Scientist: Let's work from the two sequences. The target is a DUF5753 domain-containing protein from Kitasatospora, possibly one domain of a longer protein.
Target sequence: MPGLLQTPEYAQVELAAGVSRGNISTEQAAGRLSFRLARQAAITRQPAPMIHVVMDESALRWQVGGPAVMVPQLRRVEELAGLPNMIIQVAPFSLGARRPFHHSLTLLTLPNRMQIGYVEDMKQGHLVRDIPTVREWSRDCARLQADAPSVADSMATVRAVRKELEQ
The binder is a 73-residue minibinder.
Starting binder sequence: MKFSKDDEEIFEKFYKELSELIKNMGPDGKLDINLIPLGQNDDDDGDDSDIMLYAIIEAFTFTIKKLKKKKKK

The two are predicted to dock like this:
């Protein structure tokens, strides 16, 4: 679940798990929770960036904190998908080999229309400005966005998973 | 807002670089974000990503506010 979409309860479970595994300190977890919550208002603040998310189906089904956490989290995703600056799609498991890449990717289109990529390698993030690389990622991103179910079908999937947990 | 020392260094690194890239934008400049997370999103894998996203949104917001302030007389 991308941090921008997380409820406070979901974020707290994820950060607490990171502390328990020894991956982050308690201080880092507290700071990250605080700034994650403070920045969720940024997606509604004017001027708002246009945000297009394609998240894997596994993010909807991974039992973070159980149904008491996941039901409100999935409801939050449905609510955010209604915002004018948000496009949320779910890449289903059935995409299979049509998924063009198997790493996380963020593409920024800056106000000067320059595109840059962001990737994490060995838990270290860096910006990528190499034009051929970013062009390839942009084409792959566009293909994934075209092949993934529509926003309406994606939200029907989110809703179906949420209702399954409510039973 | 309280960052850990390590996270503050990550934020400042991204904020400085991203602010430089957008410093000459016009008041009608737009920011588009395409976000493709992998799998269920472990918190550790997304930590620098969240800080980077925060940095670009802050740099964009600050630059727009600065430009609009100059337009107001």
């Amino acid at each position: 679940m991308p941090g921008l979409l997380q409820t406070p309860e979901y974020a707290q479970v994820e950060l607490a798990a990171g502390v328990s595994r020894g991956n982050i300190s308690t201080e880092q977890a507290a700071g990250r929770l605080s700034f994650r919550l403070a920045r969720q208002a940024a997606i509604t603040r004017q001027p708002a960036p246009m945000i297009h998310v394609v998240m894997d189906e596994s993010a909807l089904r991974w039992q973070v904190g159980g149904p008491a956490v996941m039901v409100p989290q999935l409801r939050r995703v449905e609510e955010l998908a209604g915002l004018p600056n948000m496009i949320i799609q779910v890449a289903p498991f059935s995409l299979g080999a049509r998924r063009p890449f198997h790493h996380s990717l963020t593409l920024l289109t800056l106000p000067n229309r320059m595109q840059i990529g962001y990737v994490e390698d060995m838990k270290q993030g860096h910006l990528v400005r190499d034009i051929p690389t970013v062009r390839e990622w942009s084409r792959d991103c566009a293909r994934l966005q075209a092949d993934a179910p529509s926003v309406a079908d994606s939200m029907a999937t989110v809703r179906a998973v949420r209702k399954e947990l409510e039973q | 807002m309280k960052f850990s020392k390590d996270d503050e260094e990550i934020f400042e690194k991204f904020y400085k670089e991203l602010s430089e890239l957008i410093k000459n934008m016009g008041p009608d400049g737009k920011l588009d974000i395409n976000l493709i997370p992998l799998g269920q999103n472990d918190d550790d894998d997304g930590d620098d990503s969240d800080i980077m996203l925060y940095a670009i949104i802050e740099a964009f917001t600050f630059t727009i506010k600065k430009l609009k302030k100059k337009k107001k007389k």
What does the binding site look like?

Colleague: It has a greasy part and a charged part. The binder's one strand, residues 31 to 37, forms backbone hydrogen bonds with two target strands, one around Met50 to Val54 and the other around Leu105 to Thr109. The binder's first helix lies over target Leu110, Tyr118 and Leu127. Its second helix runs from Tyr118 past Phe35 to Pro47 and Pro49. Between strand and second helix, an acidic binder loop faces target arginines, including Arg21, Arg32 and Arg36.

Scientist: How firm is all this?

Colleague: Structures and outcomes alike are computed: each result is a predicted shift in binding, and none has been measured. A mutant becomes the current lead only if its predicted affinity increases; otherwise its replacements are dropped.

Scientist: The first mutant has Ile33 to Val in the strand, plus Asp43 to Glu, Asp47 to Ile and Asp48 to Arg in and beside the acidic loop. What happens?

Colleague: Predicted affinity is about unchanged, so the starting design stays the current lead. Val33 keeps its backbone bonds with target Met50 and His52 and still touches Ile51 and Leu108, though it loses Pro49. Asp43 and Asp47 give up salt bridges to target arginines, while Arg48 gains one with target Glu120. Perhaps these charge losses and gains roughly cancel.

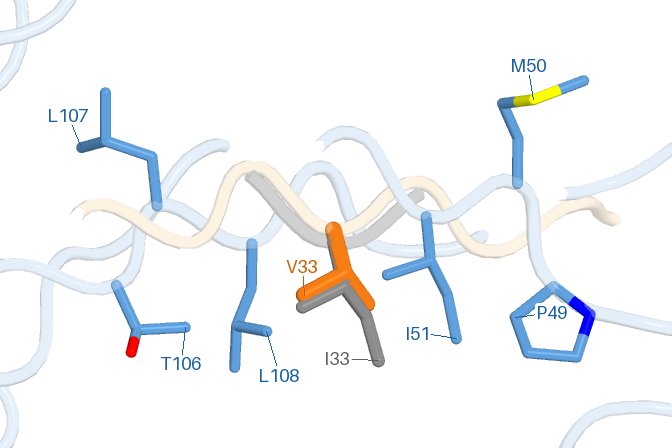
Ile33 to Val beside target Pro49, Ile51 and Leu108, with the old side chain gray, the new one orange and the target's residues blue. Throughout, dashed lines are the polar contacts of just the one model drawn; the text follows the consensus of the predictions, so the two can differ.

Scientist: Next, Leu21 to Ile, Leu31 to His, Ile33 to Met and Asp42 to Asn, all together.

Colleague: Predicted affinity decreases sharply. The model finds no placement it trusts, so there are no new contacts to read. In the current lead, Leu31 sits on target Pro49, Ile33 on Pro49, Ile51 and Leu108, and Leu21 on Leu110 and Met114. Polar His31 may suit that greasy strand poorly, but the four replacements can't be separated.

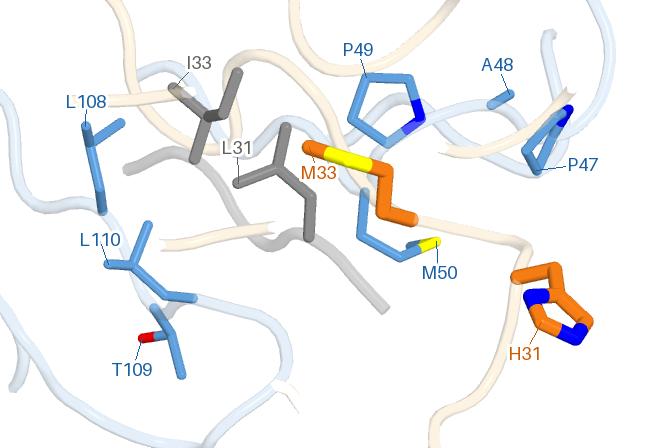
Leu31 to His and Ile33 to Met, laid onto the earlier design's pose, near target Pro49, Met50 and Leu108.

Scientist: Now two first-helix positions: Phe14 to Leu and Leu18 to Met.

Colleague: Predicted affinity decreases. Phe14 rests against target Tyr118 and Leu127, and Leu14 only grazes them. Met18 trades Leu127 for Leu110. A likely reason is size: leucine is smaller than phenylalanine and has no aromatic ring to fill that space. The pair was changed together, so the share of each is unknown.

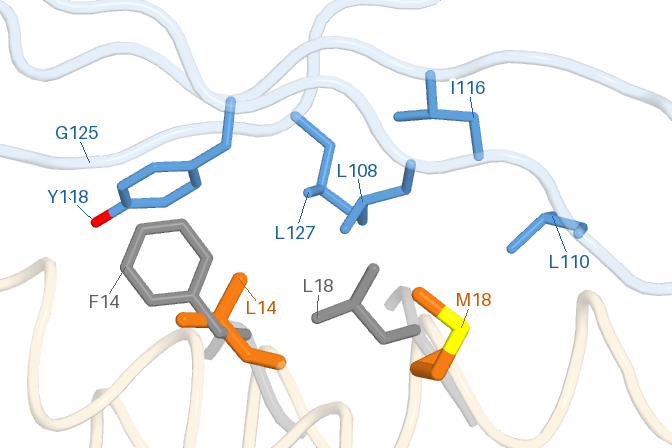
Phe14 to Leu and Leu18 to Met near target Leu110, Tyr118 and Leu127.

Scientist: And Ser4 to Ala with Ile33 to Leu?

Colleague: Here too, predicted affinity decreases. Leu33 keeps its backbone bonds and its contact with Pro49 and Ile51 but loses Leu108. Ala4 keeps target Gln28 and loses Glu27. Leucine is as greasy as isoleucine but branches differently, so shape may matter at 33, if that is the replacement responsible.

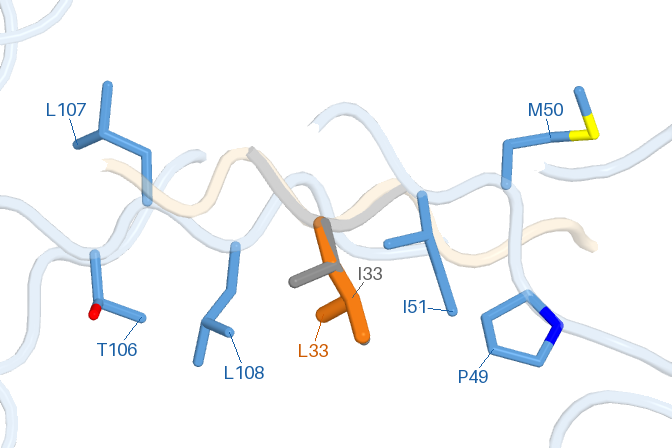
Ile33 to Leu beside target Pro49, Ile51 and Leu108.

Scientist: On the second helix, Ile57 to Leu and Phe60 to Ser.

Colleague: Predicted affinity decreases again. Leu57 still touches target Pro49, as Ile57 does. Phe60 covers Pro47 and Pro111, whereas Ser60 loses the first and hardly reaches the second. The small, polar serine probably leaves that greasy patch uncovered, though the mutant doesn't isolate it.

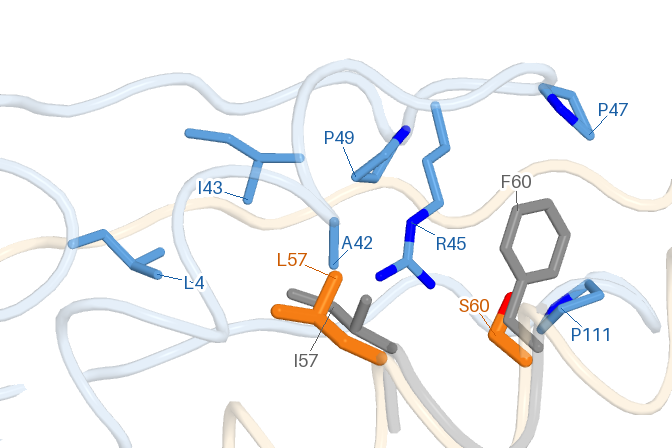
Ile57 to Leu and Phe60 to Ser near target Pro47, Pro49 and Pro111.

Scientist: Position 60 again: Phe60 to Asp, with Lys30 to Gln in the loop before the strand.

Colleague: Predicted affinity drops a long way, and the model has no placement it trusts. Lys30 has only marginal contact with the target in the current lead, while Phe60 sits on the two prolines. That makes a charged aspartate on a greasy patch the likelier problem, though not a proven one.

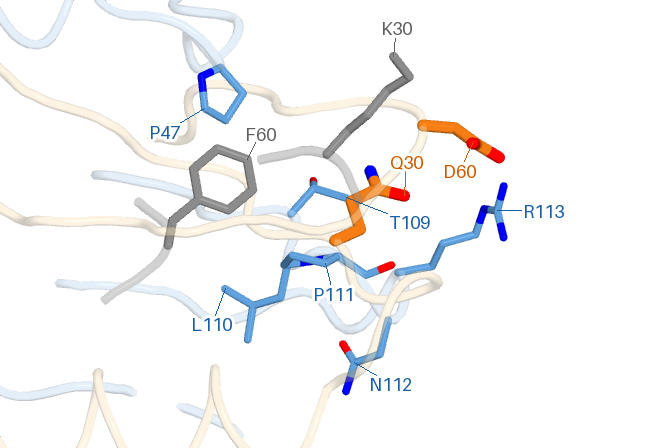
Lys30 to Gln and Phe60 to Asp, laid onto the earlier design's pose, near target Pro47, Leu110 and Pro111.

Scientist: What about Asn41 to Gly in the loop and Asp50 to Gln at the start of the second helix?

Colleague: Predicted affinity barely moves. Asp50 forms a salt bridge with target Arg36 and touches Phe35. Gln50 turns to Arg39 instead, with hydrogen bonds there. Gly41 loses most of Asn41's contact with Met1. One polar partner seems to stand in for another at 50.

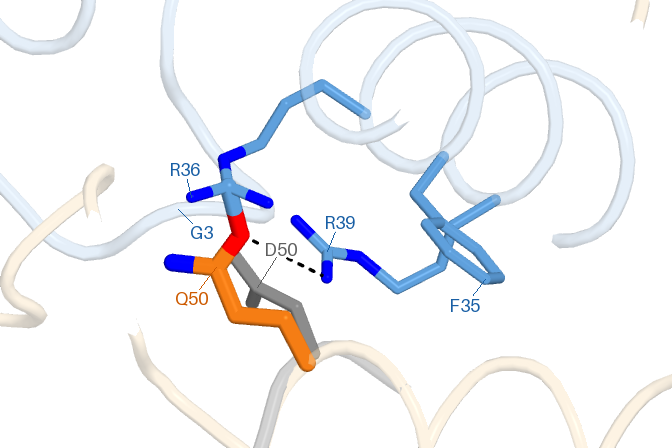
Asp50 to Gln near target Phe35, Arg36 and Arg39.

Scientist: Then Leu35 to Ile, Ile36 to Leu, Asp43 to Tyr and Ile64 to Met.

Colleague: Predicted affinity holds level. Both strand residues keep their backbone bonds and stay among greasy target residues: Ile35 on Leu4 and Val53, Leu36 on Val54, Phe101 and Leu105. Met64 stays on Pro47. Tyr43 loses Asp43's salt bridge with Arg36 and has no lasting contact. Swapping one greasy side chain for another of similar size appears tolerable at 35 and 36.

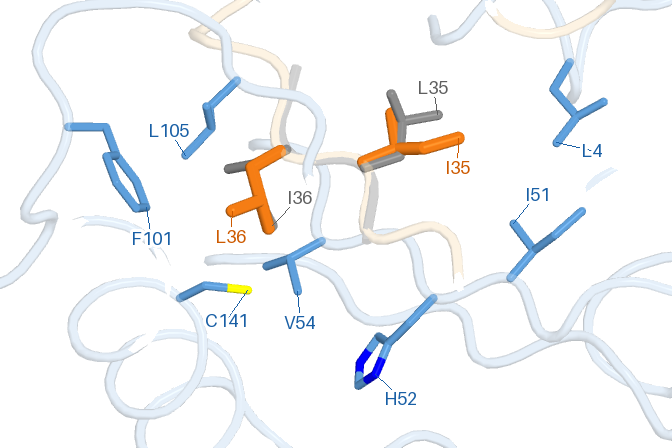
Leu35 to Ile and Ile36 to Leu near target Leu4, Val54, Phe101 and Leu105.

Scientist: Next, Glu17 to Gln, Leu31 to Asp, Gln40 to Met and Asp43 to Tyr.

Colleague: Predicted affinity falls steeply, once more without a trustworthy placement. Tyr43 was tolerated in the previous mutant, so suspicion shifts to the others. Leu31 to Asp puts a charge where leucine meets target Pro49. Glu17 to Gln gives up the charge that pairs with Arg129, and Gln40 sits on Trp62 with a backbone bond to Ser58. Nothing here isolates one cause.

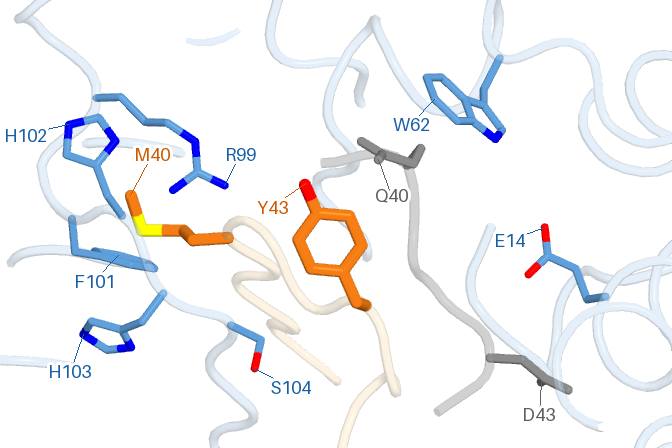
Gln40 to Met and Asp43 to Tyr, laid onto the earlier design's pose, near target Glu14, Trp62 and His103.

Scientist: Back to the strand: Asp32 to Thr, Asn34 to Asp and Pro37 to Glu, along with Ile64 to Thr.

Colleague: Predicted affinity increases, so all four replacements carry forward in a new current lead. Thr32 keeps its backbone bond with target Thr109 and adds contact with Met50. Asp34 and Thr64 keep the contacts of the residues they replace. Glu37 gains backbone bonds with Val54 and Asp56. Proline lacks the backbone N-H that other residues have, so removing it may help the strand pair further along. Still, the gain belongs to the set.

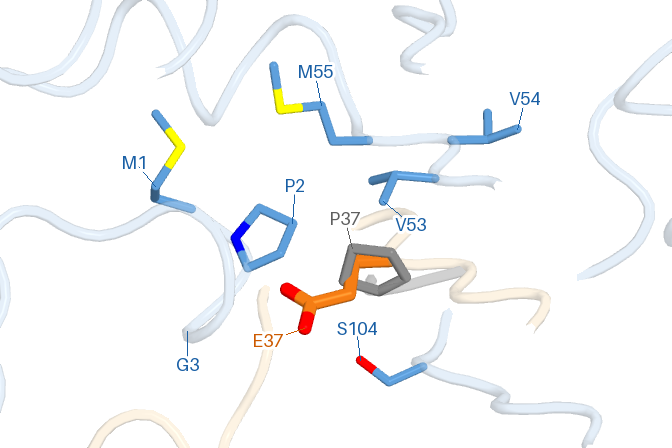
Pro37 to Glu near target Pro2, Val54 and Met55.

Scientist: On that lead, Phe11 to Arg and Glu17 to Asp, both in the first helix.

Colleague: Predicted affinity decreases greatly, and the whole binder shifts on the target. Arg11 still touches Phe35, but Asp17 loses Glu17's contact with Leu127. Arg11 also brings positive charge towards a region rich in target arginines, which may repel it. The two effects can't be told apart.

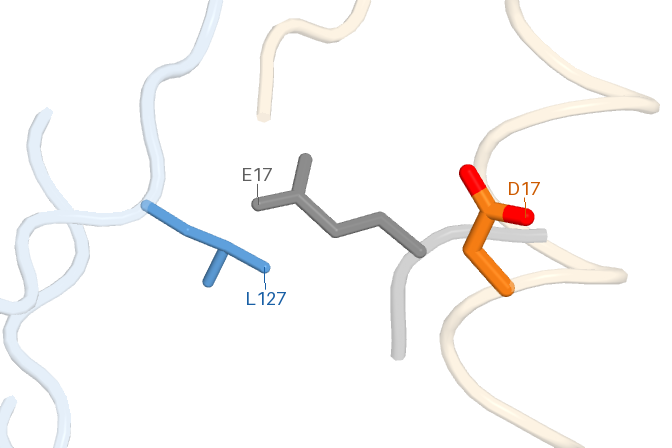
Glu17 to Asp near target Leu127.

Scientist: Now Leu35 to Asn, Glu37 to Gln, Met52 to Pro and Glu58 to Asp.

Colleague: Predicted affinity decreases. Gln37 keeps every contact of Glu37, and Asp58 still pairs with Arg45 while adding Arg39. The losses lie elsewhere: Asn35 no longer touches Leu4 or Val53, and Pro52 keeps Tyr118 but loses Thr106 and Leu127. Less greasy contact is the plausible reason, shared between 35 and 52.

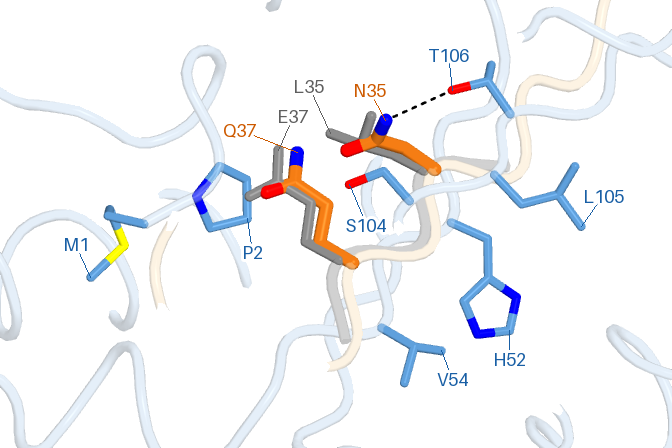
Leu35 to Asn and Glu37 to Gln near target Pro2, Val54 and Thr106.

Scientist: Another set: Leu21 to Met, Ile22 to Arg, Ile33 to Phe and Gly39 to Asn.

Colleague: Predicted affinity decreases by a large margin. Phe33 keeps all of Ile33's listed contacts, so contacts alone don't show whether its bulk hurts. Arg22 loses Leu110 and only skims Pro111, and Asn39 swaps a backbone bond with Asp56 for contacts with His103 and Ser104. A charged arginine on the greasy Leu110 patch is one plausible culprit among four.

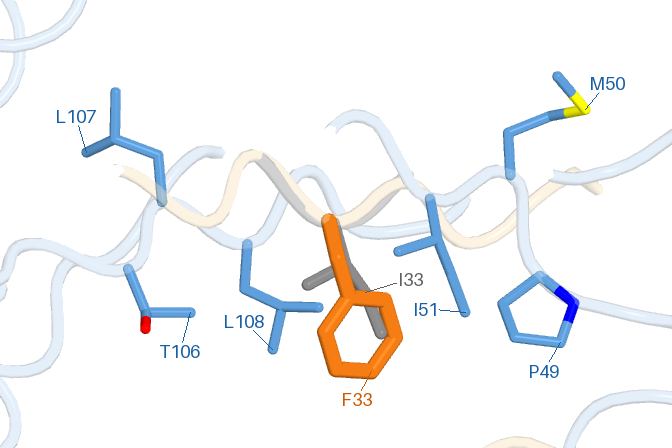
Ile33 to Phe near target Pro49, Ile51 and Leu108.

Scientist: Then Phe3 to Leu near the start of the chain, with Ser49 to Thr at the start of the second helix.

Colleague: Predicted affinity increases, and both replacements join the current lead. Leu3 keeps target Phe35 and adds contact with Arg32. Thr49 keeps Ser49's contact with Tyr118 and its backbone bonds to Tyr118 and Glu120. Those changes are too small to explain the gain, and the pair isn't separated.

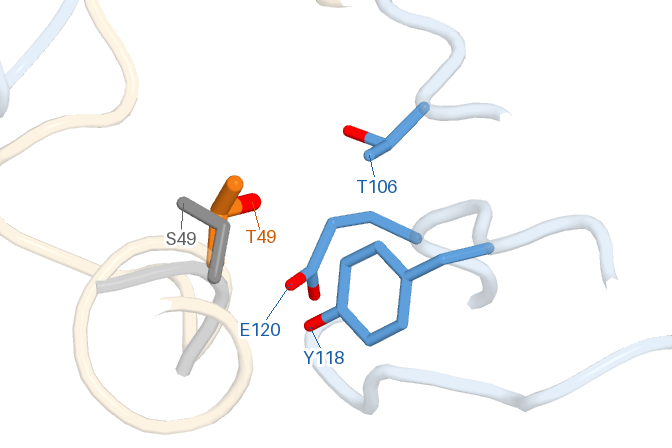
Ser49 to Thr near target Thr106, Tyr118 and Glu120.

Scientist: Two acids go next: Asp45 to Asn and Asp50 to Leu.

Colleague: Predicted affinity stays about where it was, so the lead stands. Asp45 loses its salt bridge with Arg21, and Asp50 loses the one with Arg36. Leu50 does gain contact with target Leu4, and that greasy contact may offset the lost charge pairs.

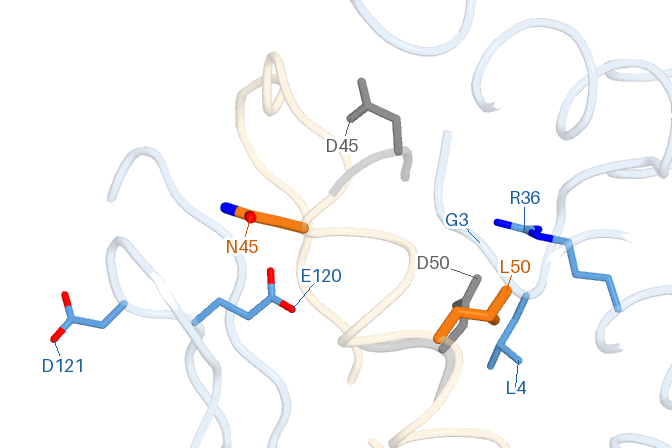
Asp45 to Asn and Asp50 to Leu, with the old binder laid onto the new pose, near target Leu4, Arg36 and Glu120.

Scientist: And Asp34 back to Asn, with Asp42 to Ser?

Colleague: No real change in predicted affinity. Asn34 keeps the backbone bond with Leu107, the contact with Cys141 and the hydrogen bond to Gln145. Position 42 has no lasting contact either way. So Asn34 to Asp was probably not what drove the earlier gain.

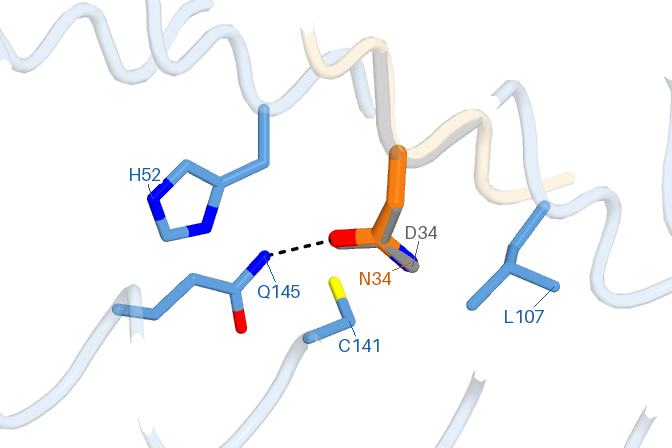
Asp34 to Asn near target Leu107, Cys141 and Gln145.

Scientist: Which design is best overall?

Colleague: The lead that carries Phe3 to Leu, Asp32 to Thr, Asn34 to Asp, Pro37 to Glu, Ser49 to Thr and Ile64 to Thr. Its predicted affinity is higher than the starting design's, and its modelled interface is confident.
Final binder sequence: MKLSKDDEEIFEKFYKELSELIKNMGPDGKLTIDLIELGQNDDDDGDDTDIMLYAIIEAFTFTTKKLKKKKKK

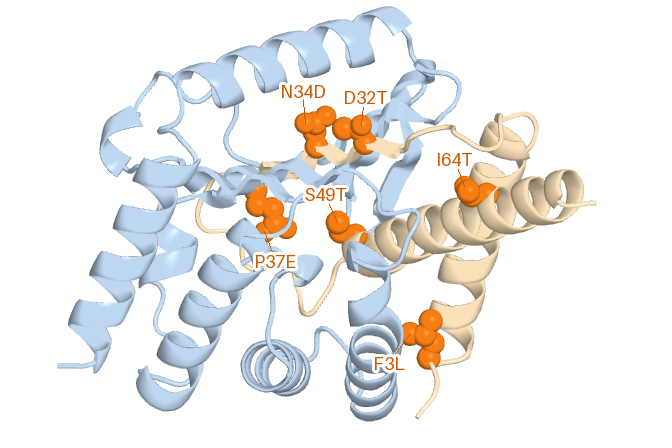
The whole final complex, with the target pale blue, the binder pale orange and the side chains that differ from the start as orange spheres.

Scientist: So what does this target want from a binder?

Colleague: The predictions favor a strand at 31 to 37 that bonds to both target strands and stays greasy where it faces them. Position 33 favors isoleucine or valine; the mutants with leucine, methionine or phenylalanine there all lose predicted affinity, though always in company. Leucine suits 31, and both mutants with a polar or charged residue there fall sharply. At 35 and 36, leucine and isoleucine look interchangeable. Position 34 takes Asn or Asp. Glutamate at 37 came with a gain, while proline offers fewer backbone bonds.

On the helices, the predictions favor phenylalanine at 14 and 60, against Tyr118 and Leu127 and against the prolines, and greasy residues at 22 and 52. Keeping Glu17 looks prudent, since both mutants that change it do badly, but neither isolates it.

The acidic loop is more forgiving. Positions 43, 45 and 50 can each lose a salt bridge to an arginine, in at least one mutant, with little predicted cost. The things to avoid are polar or charged side chains on the greasy patches, and undersized ones where phenylalanine fills the space.